Designing a nanobody against Armadillo repeat-containing protein 8

The target is Armadillo repeat-containing protein 8 from rosids, possibly a single domain of it.

Target sequence: MPTSASTHRPEDLLTRLRSANADADAKLKALREVKNQIIGNRTKKLSYIKLGAVPAVVSVLAATADDCSSVLVQSAAALGSFACGFEAGVQAVLRAGAFPHLLRLLSNSNGKVVSQLI

Starting nanobody, numbered sequentially along the chain: QVQLVESGGGLVQAGDSLTLSCAASGRTSSIDNVGWFRQHPGKEREFVASIDWSGGSTYYADSVKGRFTISRDDVKNMVYLQMNSLKPEDTAVYYCAAVALVRRGGLPSFSLYWGQGTQVTVSS

Computed backbone of the complex, before any changes:
């Protein structure tokens, strides 16, 4: 039987993002699921922000090697989804110190994702 | 709107130092981050260094760590790139870029502004 949406609890997803032991595939899946849950859903965006999701994503972005482009792309996409037309999301992205890392991505094949954020 | 103007480029010898300046004008209070990029002939722009506008934290590409220093003058709205121990591979057009918070139709957004670039040529 398919697993219910409850197996993707926000705290479990954030634990995977914060884990030094989680591999790139686990982080990628967690990033995609967070992004999927927040798109078009202001209540979910705020819930994730209160749980510290934005700093967690910035930490993944900061710690990920430039050649691991799938994780970098999904990290930037998730940050863009938090900020899209949402004041609290914009402030969370600024406060987490995202832009030095996003600027770094402009110089590689992931620059199109940063353009979507900006 | 933010306008950025780079200056300080030129022709130098390997081992020389050079300071680039980036003058920011317009709605400078909206700037979050300023960075330097460079573009080698026939290649895409690459990140060099950045500085947080308010907090002053700095970030560097590995290829320039220990040789380049980014700094800011809060009073003059200037950002500097001090380049020491220059090498021929540092030859590029150097661009200043700023990320600023803007509003479009009442919605918060970020905008990226670029300067026109300044040429640095390092001869061997």
């Amino acid at each position: 039987m398919p697993t219910s949406a409850s197996t993707h609890r926000p705290e479990d997803l954030l634990t995977r993002l914060r884990s030094a032991n989680a591999d790139a595939d686990a982080k990628l899946k967690a990033l995609r699921e967070v992004k999927n849950q927040i798109i078009g859903n202001r209540t979910k965006k705020l819930s994730y922000i209160k749980l510290g999701a934005v700093p967690a994503v910035v930490s993944v972005l900061a710690a990920t090697a430039d050649d691991c482009s799938s994780v970098l792309v999904q990290s930037a996409a998730a940050l863009g989804s938090f900020a899209c037309g949402f004041e609290a999301g914009v402030q969370a992205v600024l406060r987490a110190g995202a832009f030095p890392h996003l600027l770094r991505l402009l110089s590689n094949s992931n620059g199109k994702v940063v353009s979507q954020l900006i | 709107q933010v306008q950025l103007v780079e200056s300080g480029g030129g022709l130098v010898q390997a081992g020389d130092s050079l300071t680039l300046s980036c003058a920011a004008s317009g709605r400078t209070s909206s700037i979050d981050n300023v960075g330097w990029f460079r573009q080698h002939p026939g290649k895409e722009r690459e990140f060099v260094a950045s500085i947080d506008w308010s907090g002053g934290s700095t970030y560097y590409a590995d290829s320039v760590k220990g040789r380049f220093t980014i700094s800011r003058d809060d009073v003059k709205n200037m950002v500097y790139l001090q380049m020491n121990s220059l090498k021929p591979e540092d030859t590029a057009v150097y661009y200043c870029a700023a990320v600023a918070l803007v509003r479009r139709g009442g919605l918060p957004s970020f905008s990226l502004y670029w300067g026109q670039g300044t040429q640095v040529t390092v001869s061997s």

All structures and binding effects here are computational predictions, with no experiment behind them.

1. The first variant carries D32→E in CDR1 and Y59→V in CDR2, and it is predicted to bind about as well as the starting design. Glutamate at 32 rests against target L94, as aspartate does. Tyrosine at 59 spans target P100 and H101, whereas the shorter valine reaches only P100. Elsewhere, binder L101 picks up target V90, so small gains and losses may cancel. The starting design remains the template, the best design so far and the one on which new mutations are made.

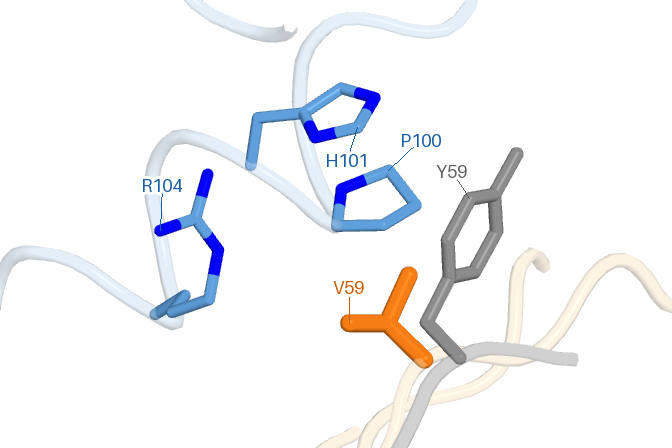
Y59→V near target P100, H101 and R104, with the old side chain gray, the new one orange and target residues blue. These views use one predicted model apiece and draw its polar contacts as dashes; some don't hold up in repeat predictions, and the text doesn't count them.

2. The sequence containing V102→I and R103→Y, both in CDR3, is predicted to bind more tightly than the template. Binder position 102 has no lasting contact with either side chain. At 103, arginine's salt bridge to target E87 gives way to a tyrosine that both hydrogen-bonds to E87 and lies against it. Combining a polar bond with ring packing plausibly explains the gain, although the two mutations are not tested separately. Both enter the template.

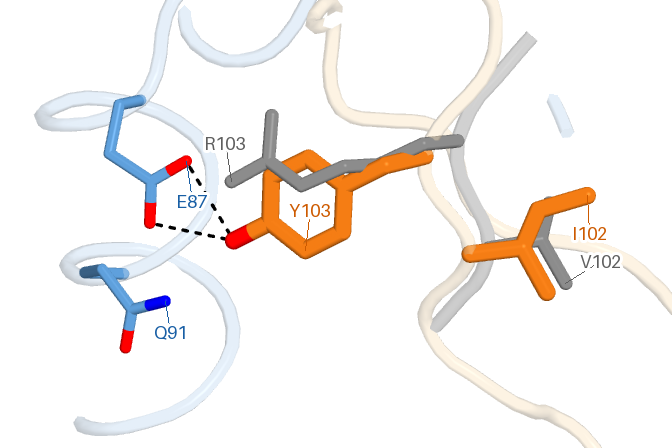
R103→Y and V102→I, with target E87 and Q91.

3. In this model, N33→F in CDR1 with S109→R in CDR3 appears to leave the binder worse at binding the target. Asparagine at 33 touches target L103, while phenylalanine lies against target F99 and P100 instead, and binder V99 also loses L103. The new arginine only grazes target C84, where serine has no regular partner, and binder L107 gains target G85. Uncovering the hydrophobic L103 may cost more than these additions return. The template is unchanged.

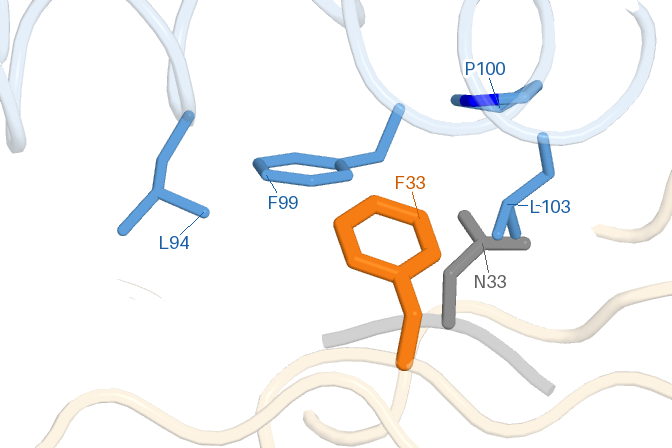
N33→F, with target L94, F99, P100 and L103.

4. The predicted outcome of S111→A in CDR3 is a gain in binding. Serine makes no consistent contact, while alanine brushes target I118, and the neighboring binder F110 now reaches target L117. A methyl group may suit this nonpolar edge better than a hydroxyl in the present template, or it may help the loop settle. A111 is carried forward.

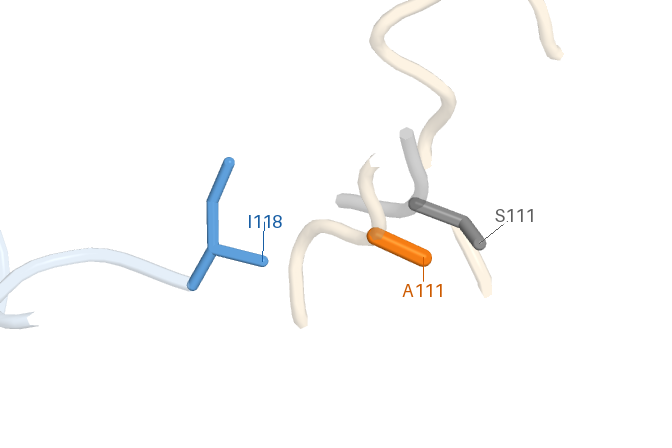
S111→A beside target I118.

5. Put simply, combining S50→E, L101→T, Y103→T and F110→Y is predicted to make this binder stick far less tightly. The variant cannot be placed reliably on the target, so only the old contacts can guide us. Binder S50 lies just within reach of target P100 and L103, binder L101 touches target V90, and binder Y103 bonds to target E87. Binder F110 sits among target V90, V93, L94, F99 and L117. Bringing a charge and hydroxyl groups to such a nonpolar surface is probably costly, but no single mutation can be blamed. None is kept.

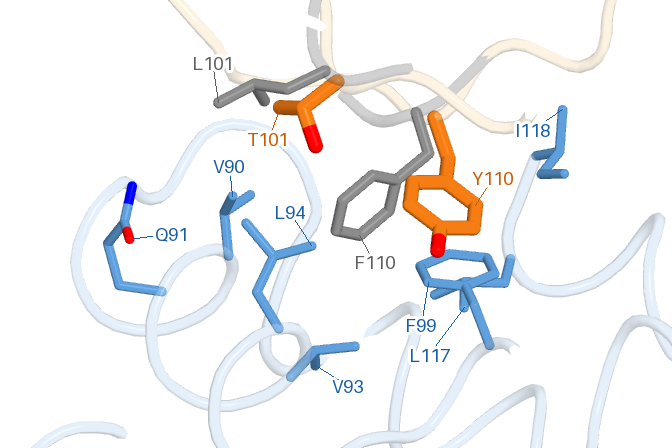
F110→Y and L101→T laid onto the template's pose, with target residues including V90, V93, L94 and F99.

6. The CDR1 pair D32→V and N33→F is computed to be unfavorable for binding. Valine keeps aspartate's contact with target L94, and phenylalanine again exchanges target L103 for F99 and P100. The effects spread to CDR3, where binder V99 loses target L103 and binder F110 loses target V93 and L117, although binder L112 gains target L106. The larger CDR1 side chain may be disturbing how CDR3 sits. The template stays as it is.

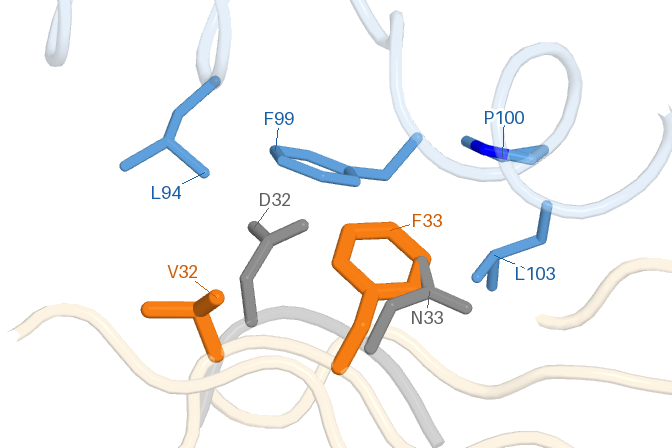
N33→F and D32→V, with target L94, F99, P100 and L103.

7. With N33→F and S57→N, the prediction is that the variant binds the target far worse. Position 57, in CDR2, has no stable partner before or after. The ring at 33 covers target L94, F99 and P100 but gives up asparagine's contact with L103. CDR3 also loses packing: binder V99 with target L103, binder Y103 with target E87, and binder F110 with target L117. Broader contact at one position evidently need not improve the whole interface. Neither mutation is retained.

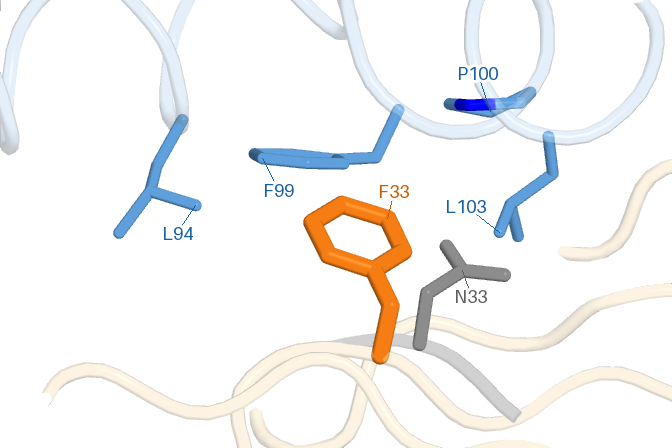
N33→F in this variant, near target L94, F99, P100 and L103.

8. The sequence containing A111→F is predicted to bind much more loosely. Alanine only just reaches target I118, and with phenylalanine the model finds no dependable arrangement of the complex. Serine and alanine are both accommodated here, which suggests that there is too little room for a ring. A light contact does not always mark a cavity waiting to be filled. The template keeps A111.

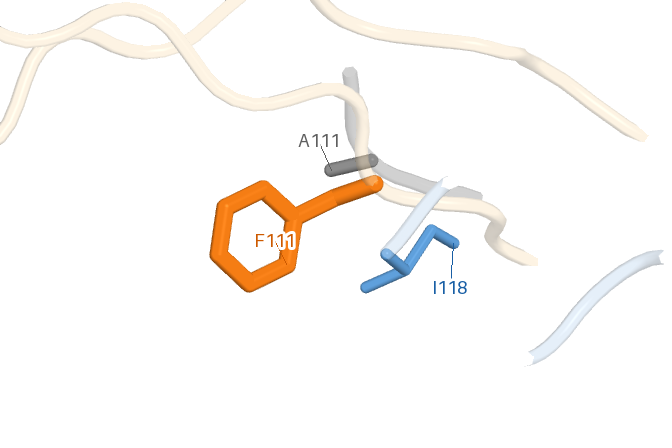
A111→F beside target I118.

9. In this model, N33→F alone appears to leave the binder far worse at binding. The template's asparagine rests on target L103, but the variant's position is too uncertain for new contacts to be read. This isolates the mutation as harmful in the current template, perhaps because the surrounding loops cannot accommodate its bulk. It is not adopted.

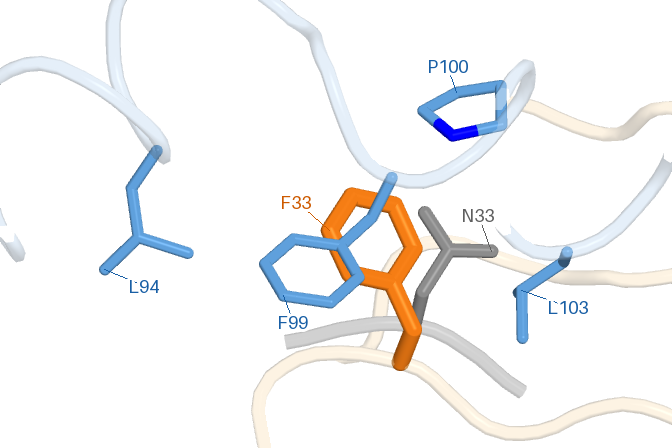
N33→F as a single mutation, with target L94, F99, P100 and L103.

10. The predicted outcome of D32→I, N33→Y, P108→Y and F110→V is a large loss of binding, with no trustworthy bound structure. In the template, binder D32 and N33 touch target L94 and L103, respectively. Binder P108 nestles against target G85, F86 and V90 and makes a backbone-to-backbone hydrogen bond with G85, while binder F110 covers the hydrophobic patch around target V90 and F99. Removing proline may loosen the loop, and valine may be too short for that patch, but the effects cannot be separated. All four mutations are dropped.

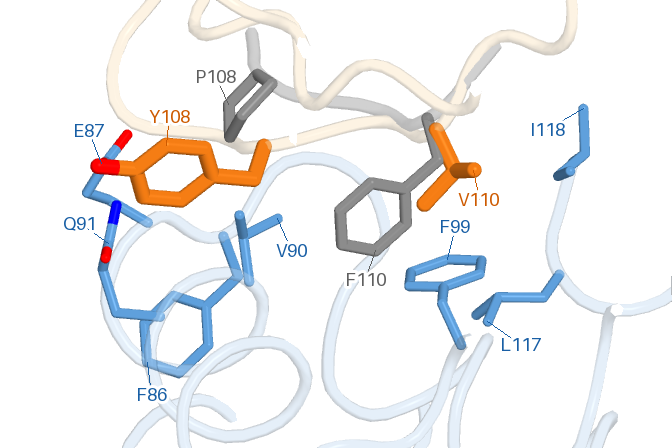
P108→Y and F110→V laid onto the template's pose, with target residues including F86, E87, V90 and F99.

11. Put simply, D32→V, N33→F, G55→T and A111→S together are predicted to make this binder stick more tightly. Phenylalanine at 33 now keeps target L103 while adding F99 and P100, although binder V99 still loses L103. Valine at 32 touches target L94 more lightly than aspartate does, serine at 111 gives up the faint contact with target I118, and position 55 stays clear of the target.

This variant differs from variant 6 only by G55→T and A111→S, so one or both may indirectly help the ring to seat. The contacts do not show how, and S111 is no guarantee, since variant 3 has it too. The effect of a mutation can depend on the rest of the sequence. All four mutations enter the template.

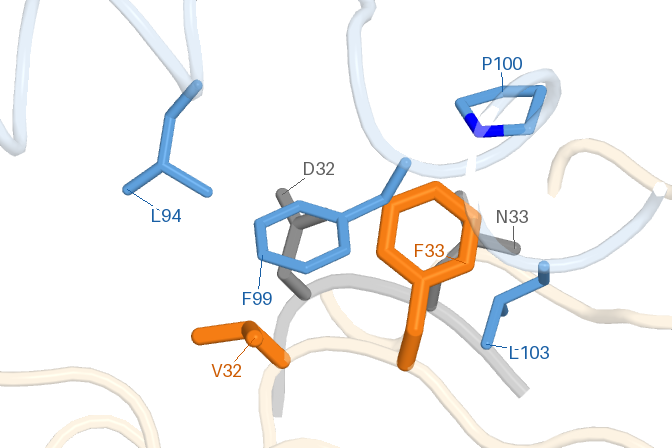
N33→F and D32→V in this variant, near target L94, F99, P100 and L103.

12. F110→L is predicted to be strongly unfavorable for binding. Phenylalanine reaches target A83, V90, V93, L94 and F99, and leucine retains only V90 and F99. Both side chains are hydrophobic, so the patch seems to need the breadth and reach of the ring as well as its nonpolar character. F110 stays.

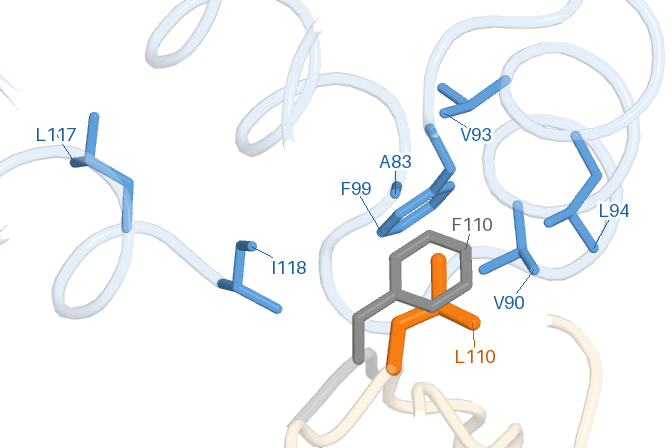
F110→L, with target residues including A83, V90, V93, L94 and F99.

13. As for the variant with Y59→A and L112→W, it is expected to bind the target worse. Leucine at 112 touches target L106, whereas tryptophan spreads over target F99, L103, L106, S115 and I118 and hydrogen-bonds to the I118 backbone. Binder F47 also gains a backbone hydrogen bond to target S107. On the other hand, alanine at 59 loses target P100, and binder F33 slips off target L103. These losses may outweigh the new packing, or the tryptophan may crowd the site. Neither mutation is kept.

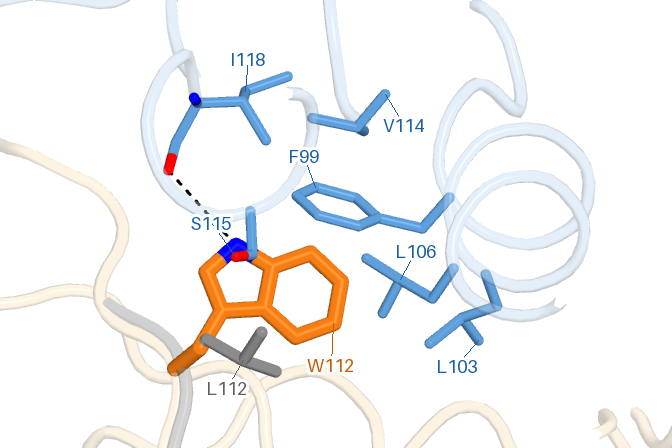
L112→W, with target F99, L103, L106, V114, S115 and I118.

14. The sequence containing F33→V, T55→S, Y103→R and S111→A is predicted to bind more loosely. Valine at 33 still meets target F99, P100 and L103, and position 55 remains out of contact. Arginine replaces the hydrogen bond to target E87 with a salt bridge, and alanine again brushes target I118. Binder V32 gains target F99, and binder F47 and S50 gain hydrogen bonds to target S107 and P100, respectively. However, binder P108 loses its backbone bond to target G85 and its contact with F86, and binder F110 loses target A83. A less well seated CDR3 may explain the result. The template is unchanged.

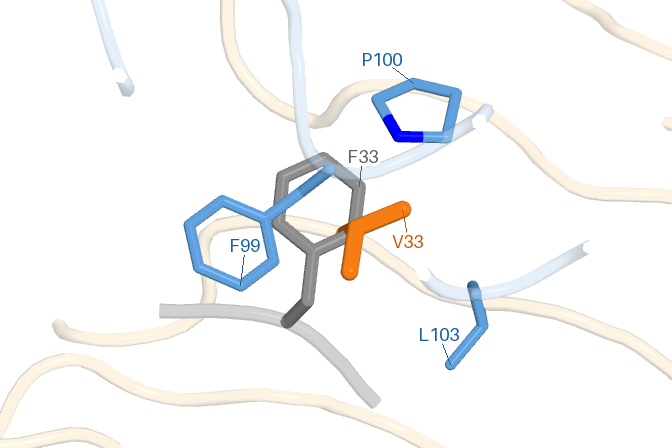
F33→V, with target F99, P100 and L103.

15. In this model, Y103→L appears to leave the binder worse at binding. Tyrosine hydrogen-bonds to target E87, while leucine has no polar side-chain group and makes no lasting contact. A new backbone hydrogen bond from binder F47 to target S107 apparently does not compensate. This supports the idea that the target's carboxylate is best met by a hydrogen-bond donor. Y103 is retained.

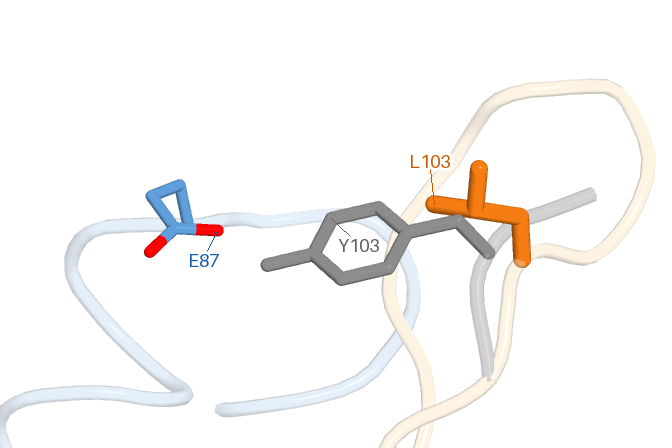
Y103→L beside target E87.

16. The predicted outcome of T55→D in CDR2 is no real change in binding. Neither threonine nor aspartate engages the target, which probably explains why a new negative charge is tolerated. Any indirect contribution from this position does not seem specific to threonine. The template keeps T55.

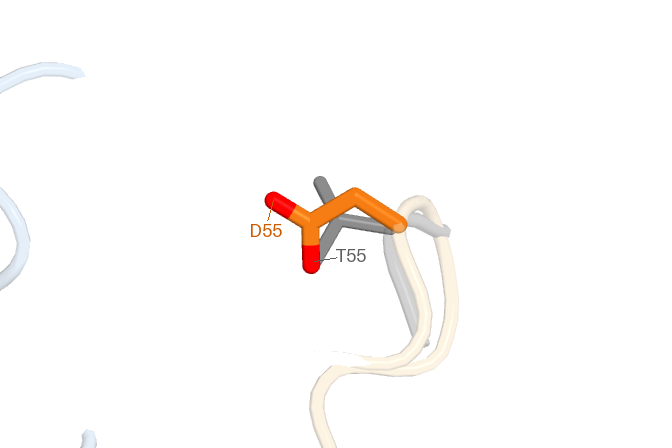
T55→D, with no target residue close enough to be drawn.

17. Put simply, L101→A, Y103→F, L107→W and F110→N are predicted to make this binder stick far less tightly. No reliable complex emerges. In the template, binder L101 and L107 touch target V90 and G85, respectively, binder Y103 bonds to target E87, and binder F110 covers the hydrophobic patch. The variant shortens one leucine, enlarges the other, removes tyrosine's hydroxyl and offers a polar amide to a nonpolar surface. Variant 12 makes the loss of F110 a likely contributor, though the others may matter too. None is carried forward.

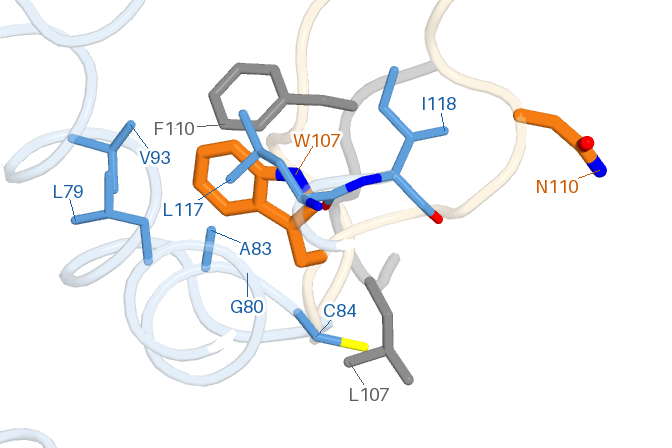
L107→W and F110→N laid onto the template's pose, with target residues including A83, C84, V93 and L117.

18. L112→S is computed to be unfavorable for binding. Leucine lies against target L106, while the small, polar serine leaves it and only skims target S115 and I118. The lost contact between the two leucines is the likely cost. L112 stays.

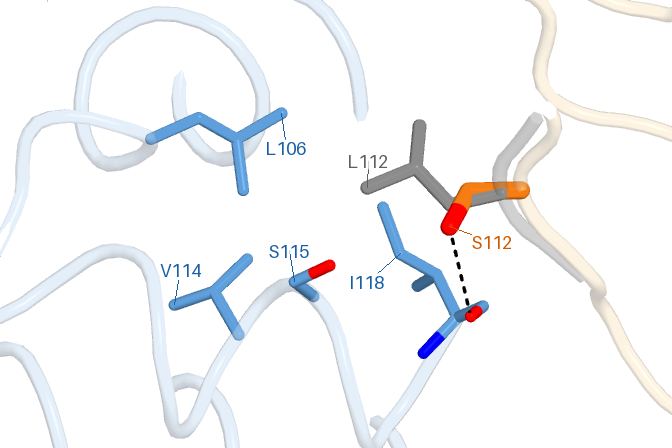
L112→S, with target L106, V114, S115 and I118.

The best design overall is variant 11, which is predicted to bind far better than the start and has a confidently modelled interface. It carries D32→V, N33→F, G55→T, V102→I and R103→Y, with position 111 back at its original serine.

Final sequence: QVQLVESGGGLVQAGDSLTLSCAASGRTSSIVFVGWFRQHPGKEREFVASIDWSTGSTYYADSVKGRFTISRDDVKNMVYLQMNSLKPEDTAVYYCAAVALIYRGGLPSFSLYWGQGTQVTVSS

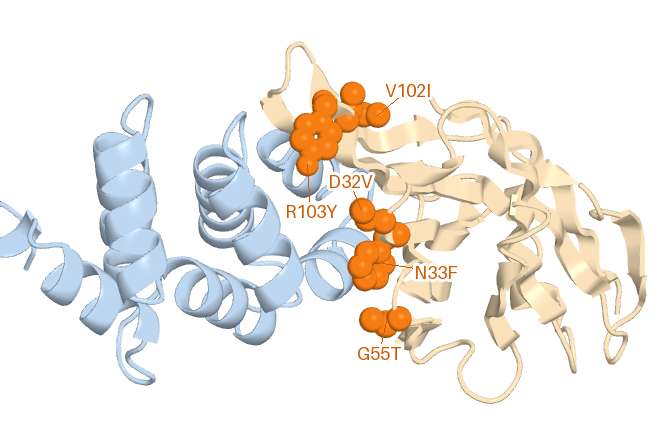
The whole final complex, with the target pale blue, the binder pale orange and side chains that differ from the start as orange spheres.

For this target, the predictions favor a mostly hydrophobic binding face with a few well-placed polar bonds. In CDR3, they favor phenylalanine at 110 to span target A83, V90, V93, L94 and F99, and leucine at 112 against target L106. Binder position 103 is best served by a hydrogen-bond donor for target E87, with tyrosine appearing in the better designs. Binder P108 holds the loop against target G85, F86 and V90, and binder V99, L101 and L107 add nonpolar contacts, although none of these is tested alone.

The target stretch from F99 to L106 is met largely by aromatic side chains: binder F33 and Y59, and the framework residues F37, F47 and W114. Phenylalanine at 33 is favored only in a sequence that lets it reach target L103 as well as F99 and P100. Binder position 111 does best small, as serine or alanine, while 55 tolerates threonine or aspartate.

The predictions argue against shrinking F110, placing a ring at 111, removing the donor at 103 or making 112 small and polar. They also disfavor the combinations that bring polar groups onto the target's hydrophobic patch, or that add contacts in one place at the expense of established ones in another.